# Reshaping a minibinder on an acyl-CoA thioesterase

Let's begin with the surface we are covering. On this acyl-CoA thioesterase from Actinomycetes, an exposed strand edge runs beside a helix, with arginines at one end of the site. Our 65-residue binder lays its third strand along that edge and brings two helices against the surrounding surface.

Target: MSARNETAWRMFENDRASKNLGMRLVRADHGTAVVEMTVGPLMVNGHGIAHGGFVFTLADTAFACACNTDGGGVTVAAGADVTFVAAAREGDVLVATAQERTLYGRSGLYDVTVRRDGEVVAEFRGRSRTLAPRA

Starting binder: SKSEELVFGNIRVRNRRVDGIFSARVEFIPDDDEDEDEALEKPSSSEAKSLIISAINWFEDNSRS

Every structure and outcome here comes from computer prediction, not measurement. Mutations always refer to the binder.

## 1. Ala24Arg

Relative to the starting design, Ala24Arg makes a far poorer predicted binder. Ala24 sits in the third strand, sharing backbone hydrogen bonding with target Val82. With arginine, the model cannot place the binder reliably, perhaps because a long, charged side chain fits badly here. We keep alanine.

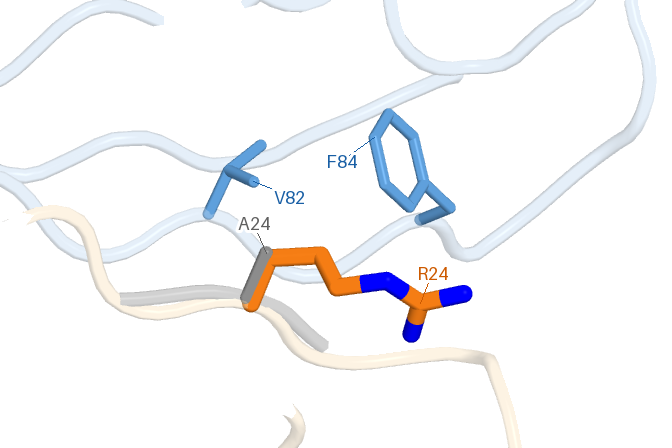
Ala24Arg beside target Val82 and Phe84, with the old side chain gray, the new one orange and target residues blue. These views use one predicted model apiece and draw its polar contacts as dashes; the text goes by what most predictions agree on, which may be fewer bonds.

## 2. Ser23Ile and Ile53Gln

The model says this pair weakens the interface. Strand position 23 rests on target Thr83 either way. In the second helix, Ile53 lies against target Gly53 and Thr57; glutamine keeps Gly53, reaches Phe54 and hydrogen bonds to Thr57. Burying a polar group may cost more than that bond repays, but either mutation could be responsible. Neither stays.

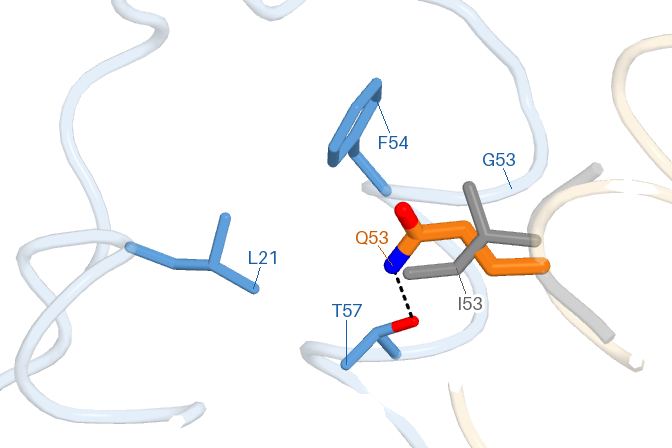
Ile53Gln with target Leu21, Gly53, Phe54 and Thr57.

## 3. Ala24Glu and Asp37Tyr

For this variant, we'd expect much weaker binding. Glutamate puts a charge beside the backbone pairing with target Val82, while tyrosine removes the first helix's charge partner for target Arg106 and Arg129. No dependable complex emerges, and we cannot divide the blame. We discard both.

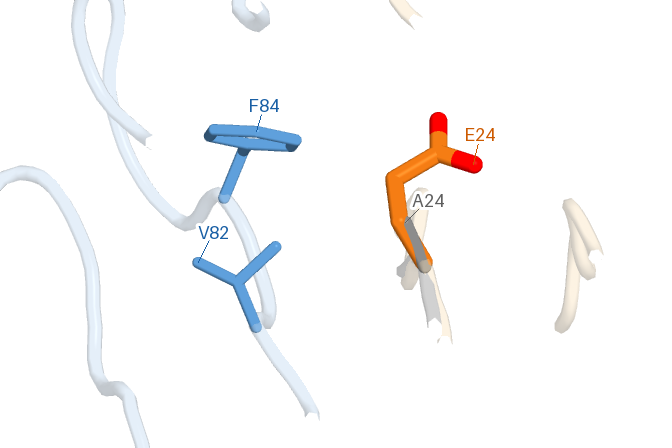
Ala24Glu with target Val82 and Phe84.

## 4. Phe22Tyr and Glu27Leu

Compared with the starting design, this variant is predicted to bind worse. Tyrosine preserves the backbone pairing and packing with target Phe84, and position 27 only grazes the target either way. However, binder Phe28 loses its backbone hydrogen bond to target Ala78, which may loosen that end of the strand. We drop the pair.

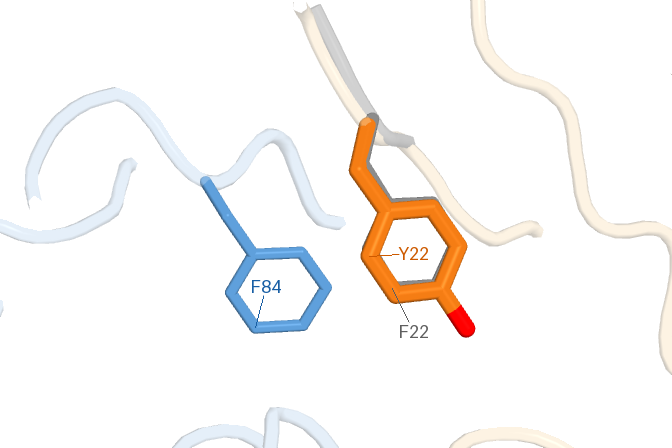
Phe22Tyr with target Phe84.

## 5. Ile56Gln and Asp61Glu

These second-helix mutations make a far poorer predicted binder. Ile56 nestles against target Gly52, Gly53, Phe56 and Phe84, whereas Asp61 just brushes target His51. The variant has no trustworthy placement. A polar amide in that nonpolar patch is the likelier culprit, though it is not tested alone. Both are rejected.

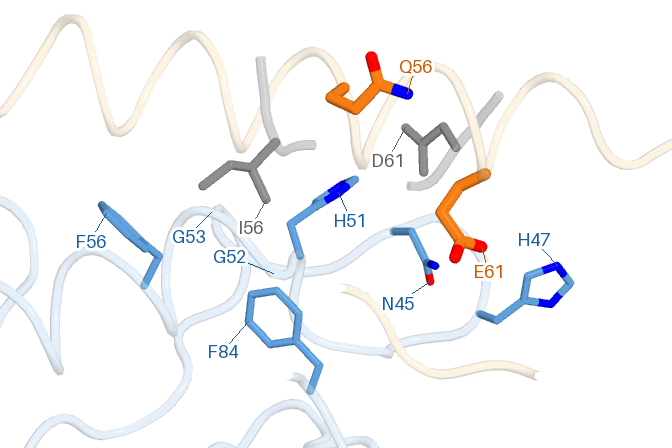
Ile56Gln and Asp61Glu, overlaid on the earlier design's pose, near target His51, Gly52, Gly53, Phe56 and Phe84.

## 6. Phe22Leu and Pro43Gly

The model says this pair greatly strengthens the interface. Leucine keeps the backbone pairing and packing with target Phe84. Position 43 makes no lasting target contact before or after, but neighboring Ser44 now settles against target Val76. Removing a rigid proline may let the first helix adjust, or leucine may simply fit better. Together they give our best design so far.

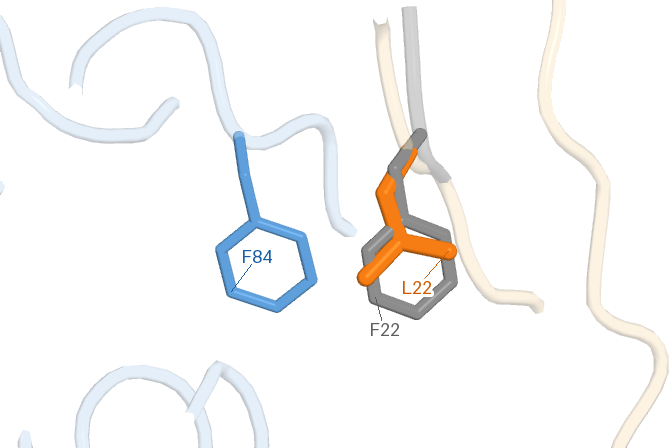
Phe22Leu with target Phe84.

## 7. Ala24Leu

With Ala24Leu, we'd expect weaker binding than the best design so far. Yet leucine keeps the backbone pairing and adds packing against target Val82 and Phe84, while binder Ser23 and Val26 gain hydrogen bonds to target Thr83 and Arg127. More contact need not mean a better fit. Taken with arginine and glutamate, this suggests limited room, so alanine stays.

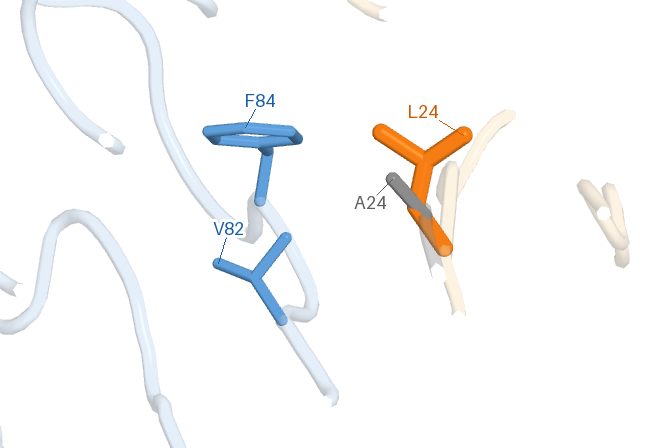
Ala24Leu with target Val82 and Phe84.

## 8. Leu22Tyr and Ser44Gly

Set against the best design so far, this variant's predicted binding is worse. Tyrosine engages target Phe84 much as leucine does, but glycine gives up the contact with target Val76. That loss could matter, although tyrosine at 22 has now appeared in two weaker variants. We keep neither.

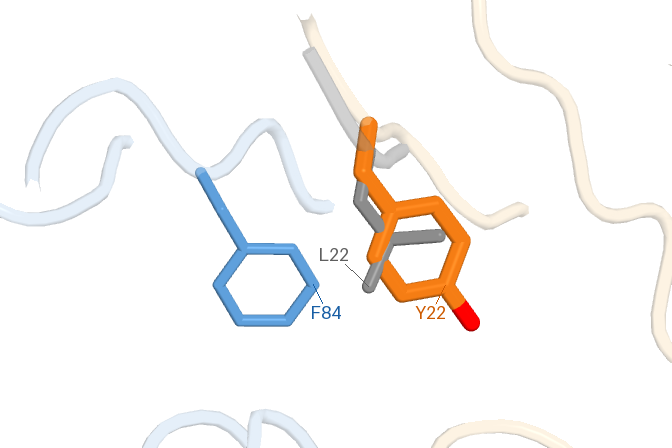
Leu22Tyr with target Phe84.

## 9. Glu4Ala and Asp33Gly

This pair makes a better predicted binder than the best design so far. Position 4, in the first strand, and position 33, in a loop, have no persistent target contact in either form, so contacts do not explain the gain. Shedding negative charge or freeing the loop might help. We carry both forward.

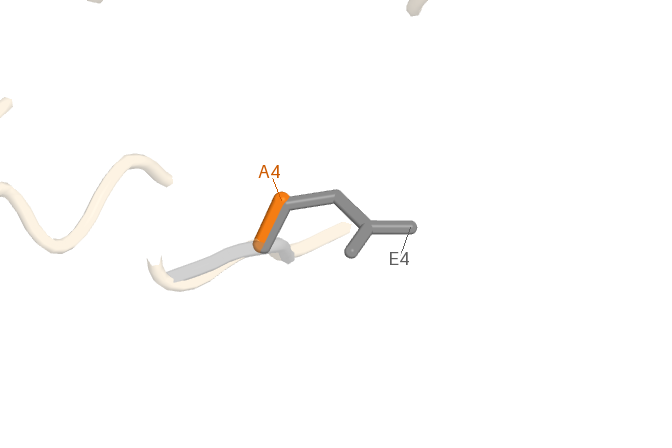
Glu4Ala, with no target residue close enough to draw.

## 10. Glu60Arg

The model says Glu60Arg weakens the interface. In the second helix, Glu60 accepts a hydrogen bond from the backbone of target Gly52. Arginine, a donor, bonds to the backbone of target Ala50 instead. Its length or positive charge may suit this spot less well, and we retain glutamate.

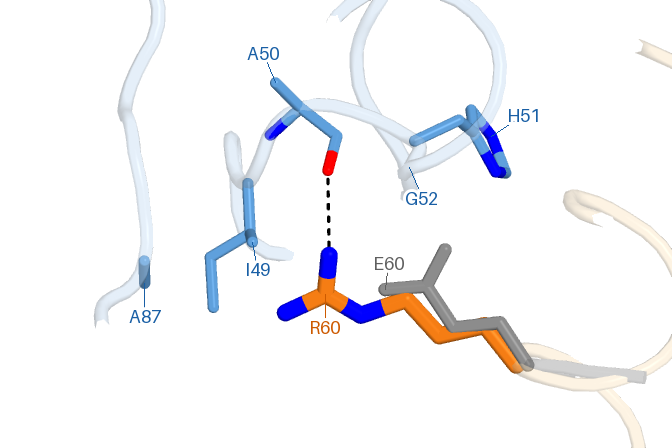
Glu60Arg near target Ala50, His51 and Gly52.

## 11. Leu22His and Lys49Arg

Here we'd expect binding on par with the best design so far. Histidine maintains the contacts with target Phe84. In the second helix, Lys49 forms a salt bridge with target Asp60; arginine switches to target Asp15, hydrogen bonds to Ser18 and Thr61, and leans on Thr57. The richer network brings no net advantage, so we adopt neither.

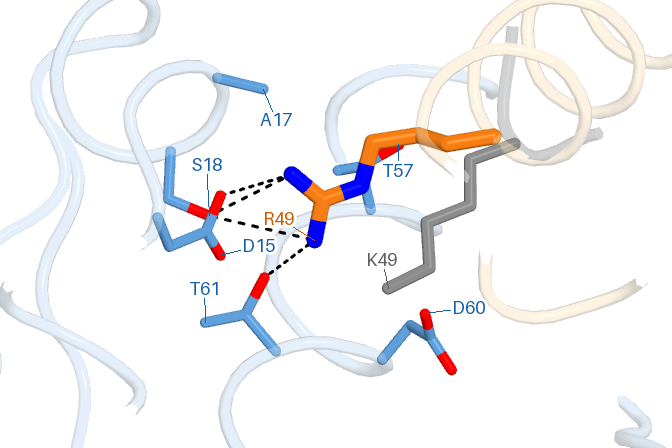
Lys49Arg among target Asp15, Ser18, Thr57, Asp60 and Thr61.

## 12. Ala24Ser and Ile53Val

Against the best design so far, predicted binding is about equivalent. Serine preserves the backbone pairing with target Val82, consistent with a preference for small residues at 24. The shorter valine still touches target Gly53 but loses Thr57, apparently at little cost. Our design is unchanged.

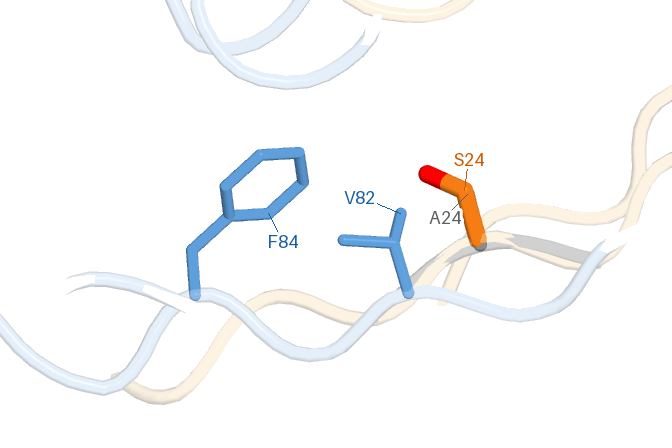
Ala24Ser with target Val82 and Phe84.

## 13. Ser23Gly

Ser23Gly makes a far poorer predicted binder. Serine rests on target Thr83, while glycine merely skims Val82, Thr83 and Phe84. Glycine also favors strands poorly, so its flexibility may unsettle the pairing on either side. With only one mutation, the attribution is clear, and serine stays.

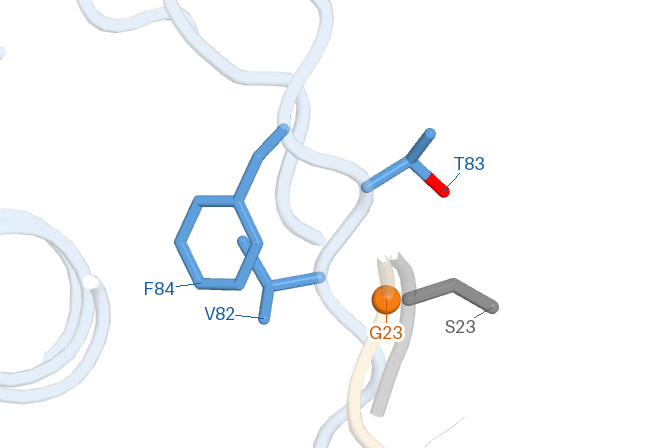
Ser23Gly with target Val82, Thr83 and Phe84.

## 14. Ile53Val and Glu60His

The model says this pair leaves the interface about as strong. Valine again keeps target Gly53 and loses Thr57. Histidine trades the hydrogen bond to target Gly52 for packing against Phe84. So that bond looks replaceable, and losing it may not be arginine's whole problem. Neither mutation is kept.

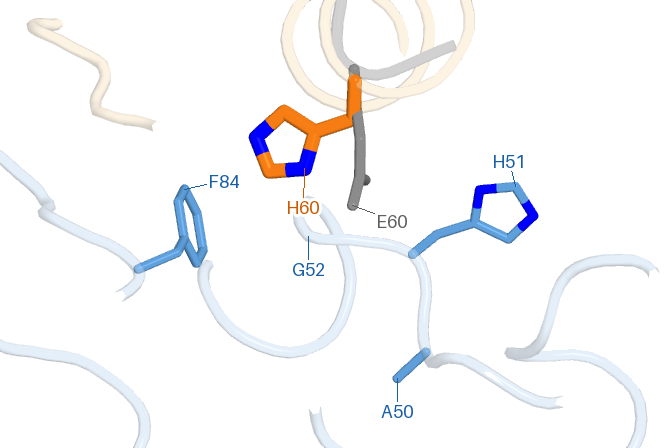
Glu60His near target Ala50, His51, Gly52 and Phe84.

## 15. Leu22Ile and Glu27Tyr

We'd expect this variant to roughly match the best design so far in binding. Isoleucine holds the same contacts with target Phe84, and position 27 remains marginal. Binder Phe28 loses packing with target Ala77 and Gly79, while binder Glu60 gains a hydrogen bond to target His51. These shifts may offset each other; we take neither mutation.

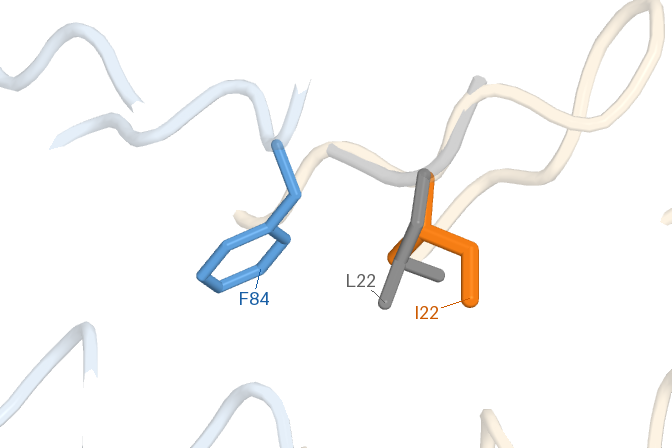
Leu22Ile with target Phe84.

## 16. Ala39Val

Compared with the best design so far, Ala39Val is predicted to bind better. Neither side chain makes sustained contact with the target, so the contacts offer no explanation. Valine might improve the binder's own packing around the first helix, but that is conjecture. We carry it forward.

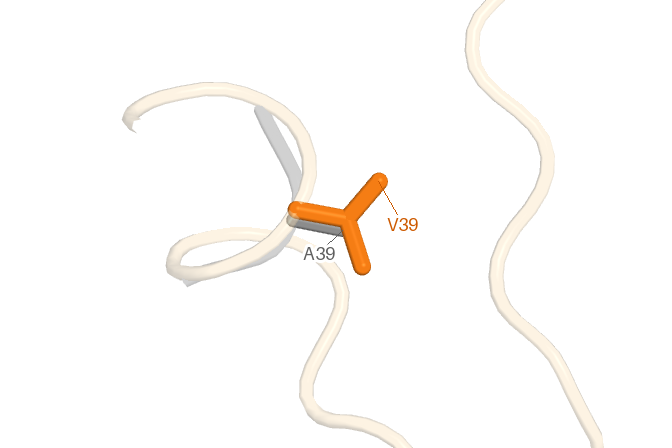
Ala39Val, with no target residue close enough to draw.

## 17. Glu41Arg and Asn57Gln

This pair makes an equivalent predicted binder. In the first helix, arginine keeps the packing on target Leu131 but brings positive charge against target Arg134; a new salt bridge from binder Glu38 to Arg134 may compensate. In the second, glutamine stays on target His51 but loses asparagine's hydrogen bond to the Gly53 backbone. We leave both behind.

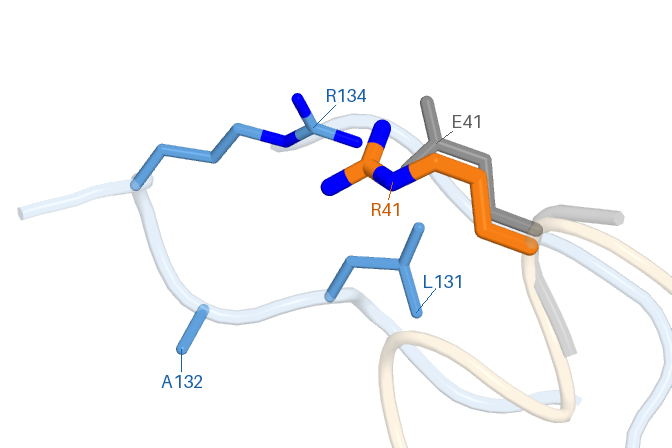
Glu41Arg with target Leu131, Ala132 and Arg134.

## 18. Phe28Arg and Ile56Lys

The model says this pair severely weakens the interface. Phe28 covers target Ala77, Ala78 and Gly79, and Ile56 fills the patch formed by target Gly52, Gly53, Phe56 and Phe84. With both charged, no credible complex forms. Burying either charge could be costly, so we cannot single one out, and we reject both.

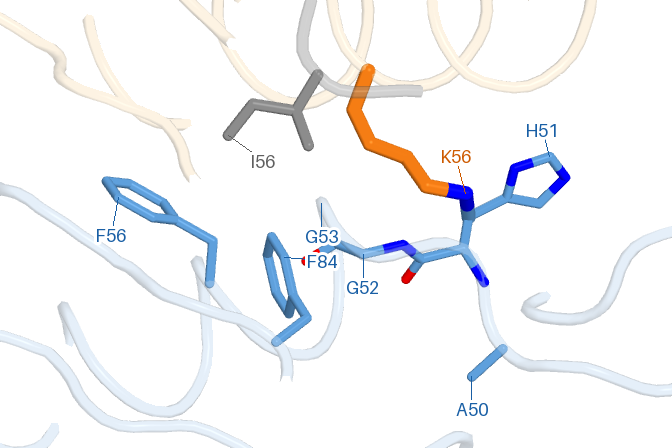
Ile56Lys near target Gly52, Gly53, Phe56 and Phe84.

## What this target asks of a binder

The best design overall is variant 16, carrying Glu4Ala, Phe22Leu, Asp33Gly, Ala39Val and Pro43Gly. Its interface is modelled with confidence, and its predicted binding is far better than the starting design's.

Final binder: SKSAELVFGNIRVRNRRVDGILSARVEFIPDDGEDEDEVLEKGSSSEAKSLIISAINWFEDNSRS

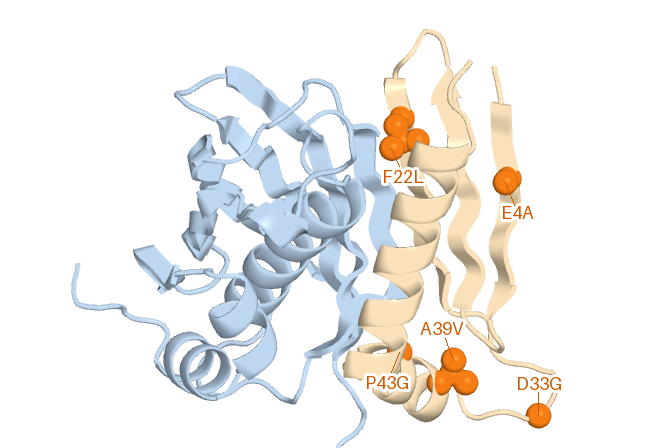
The final complex, with the target pale blue, the binder pale orange and side chains that differ from the start as orange spheres.

The predictions favor a firm strand, with binder positions 22, 24 and 26 pairing with the backbones of target Phe84, Val82 and Ala80. Position 24 should be small, alanine or serine. Leucine suits 22, with isoleucine and histidine tolerated in combination. Ser23 rests on target Thr83, and Arg25, never varied, pairs with target Asp81.

Around that strand, the favored design uses nonpolar side chains: Phe28 over target Ala77 to Gly79, Val26 and Ile52 on target Phe56, isoleucine or valine at 53 over target Gly53, and Ile56 between the target's glycines and phenylalanines. Binder Glu36 and Asp37 meet target Arg129, with Asp37 also reaching Arg106. Glutamate or histidine serves at 60. Positions that make no direct contact deserve attention too, since changes there improve the predictions.

Above all, the predictions argue against bulk at 24, glycine at 23 and arginine at 60. Less conclusively, because these come from paired mutations, they discourage tyrosine at 22, losing the acid at 37, and polar or charged side chains at 28, 53 and 56.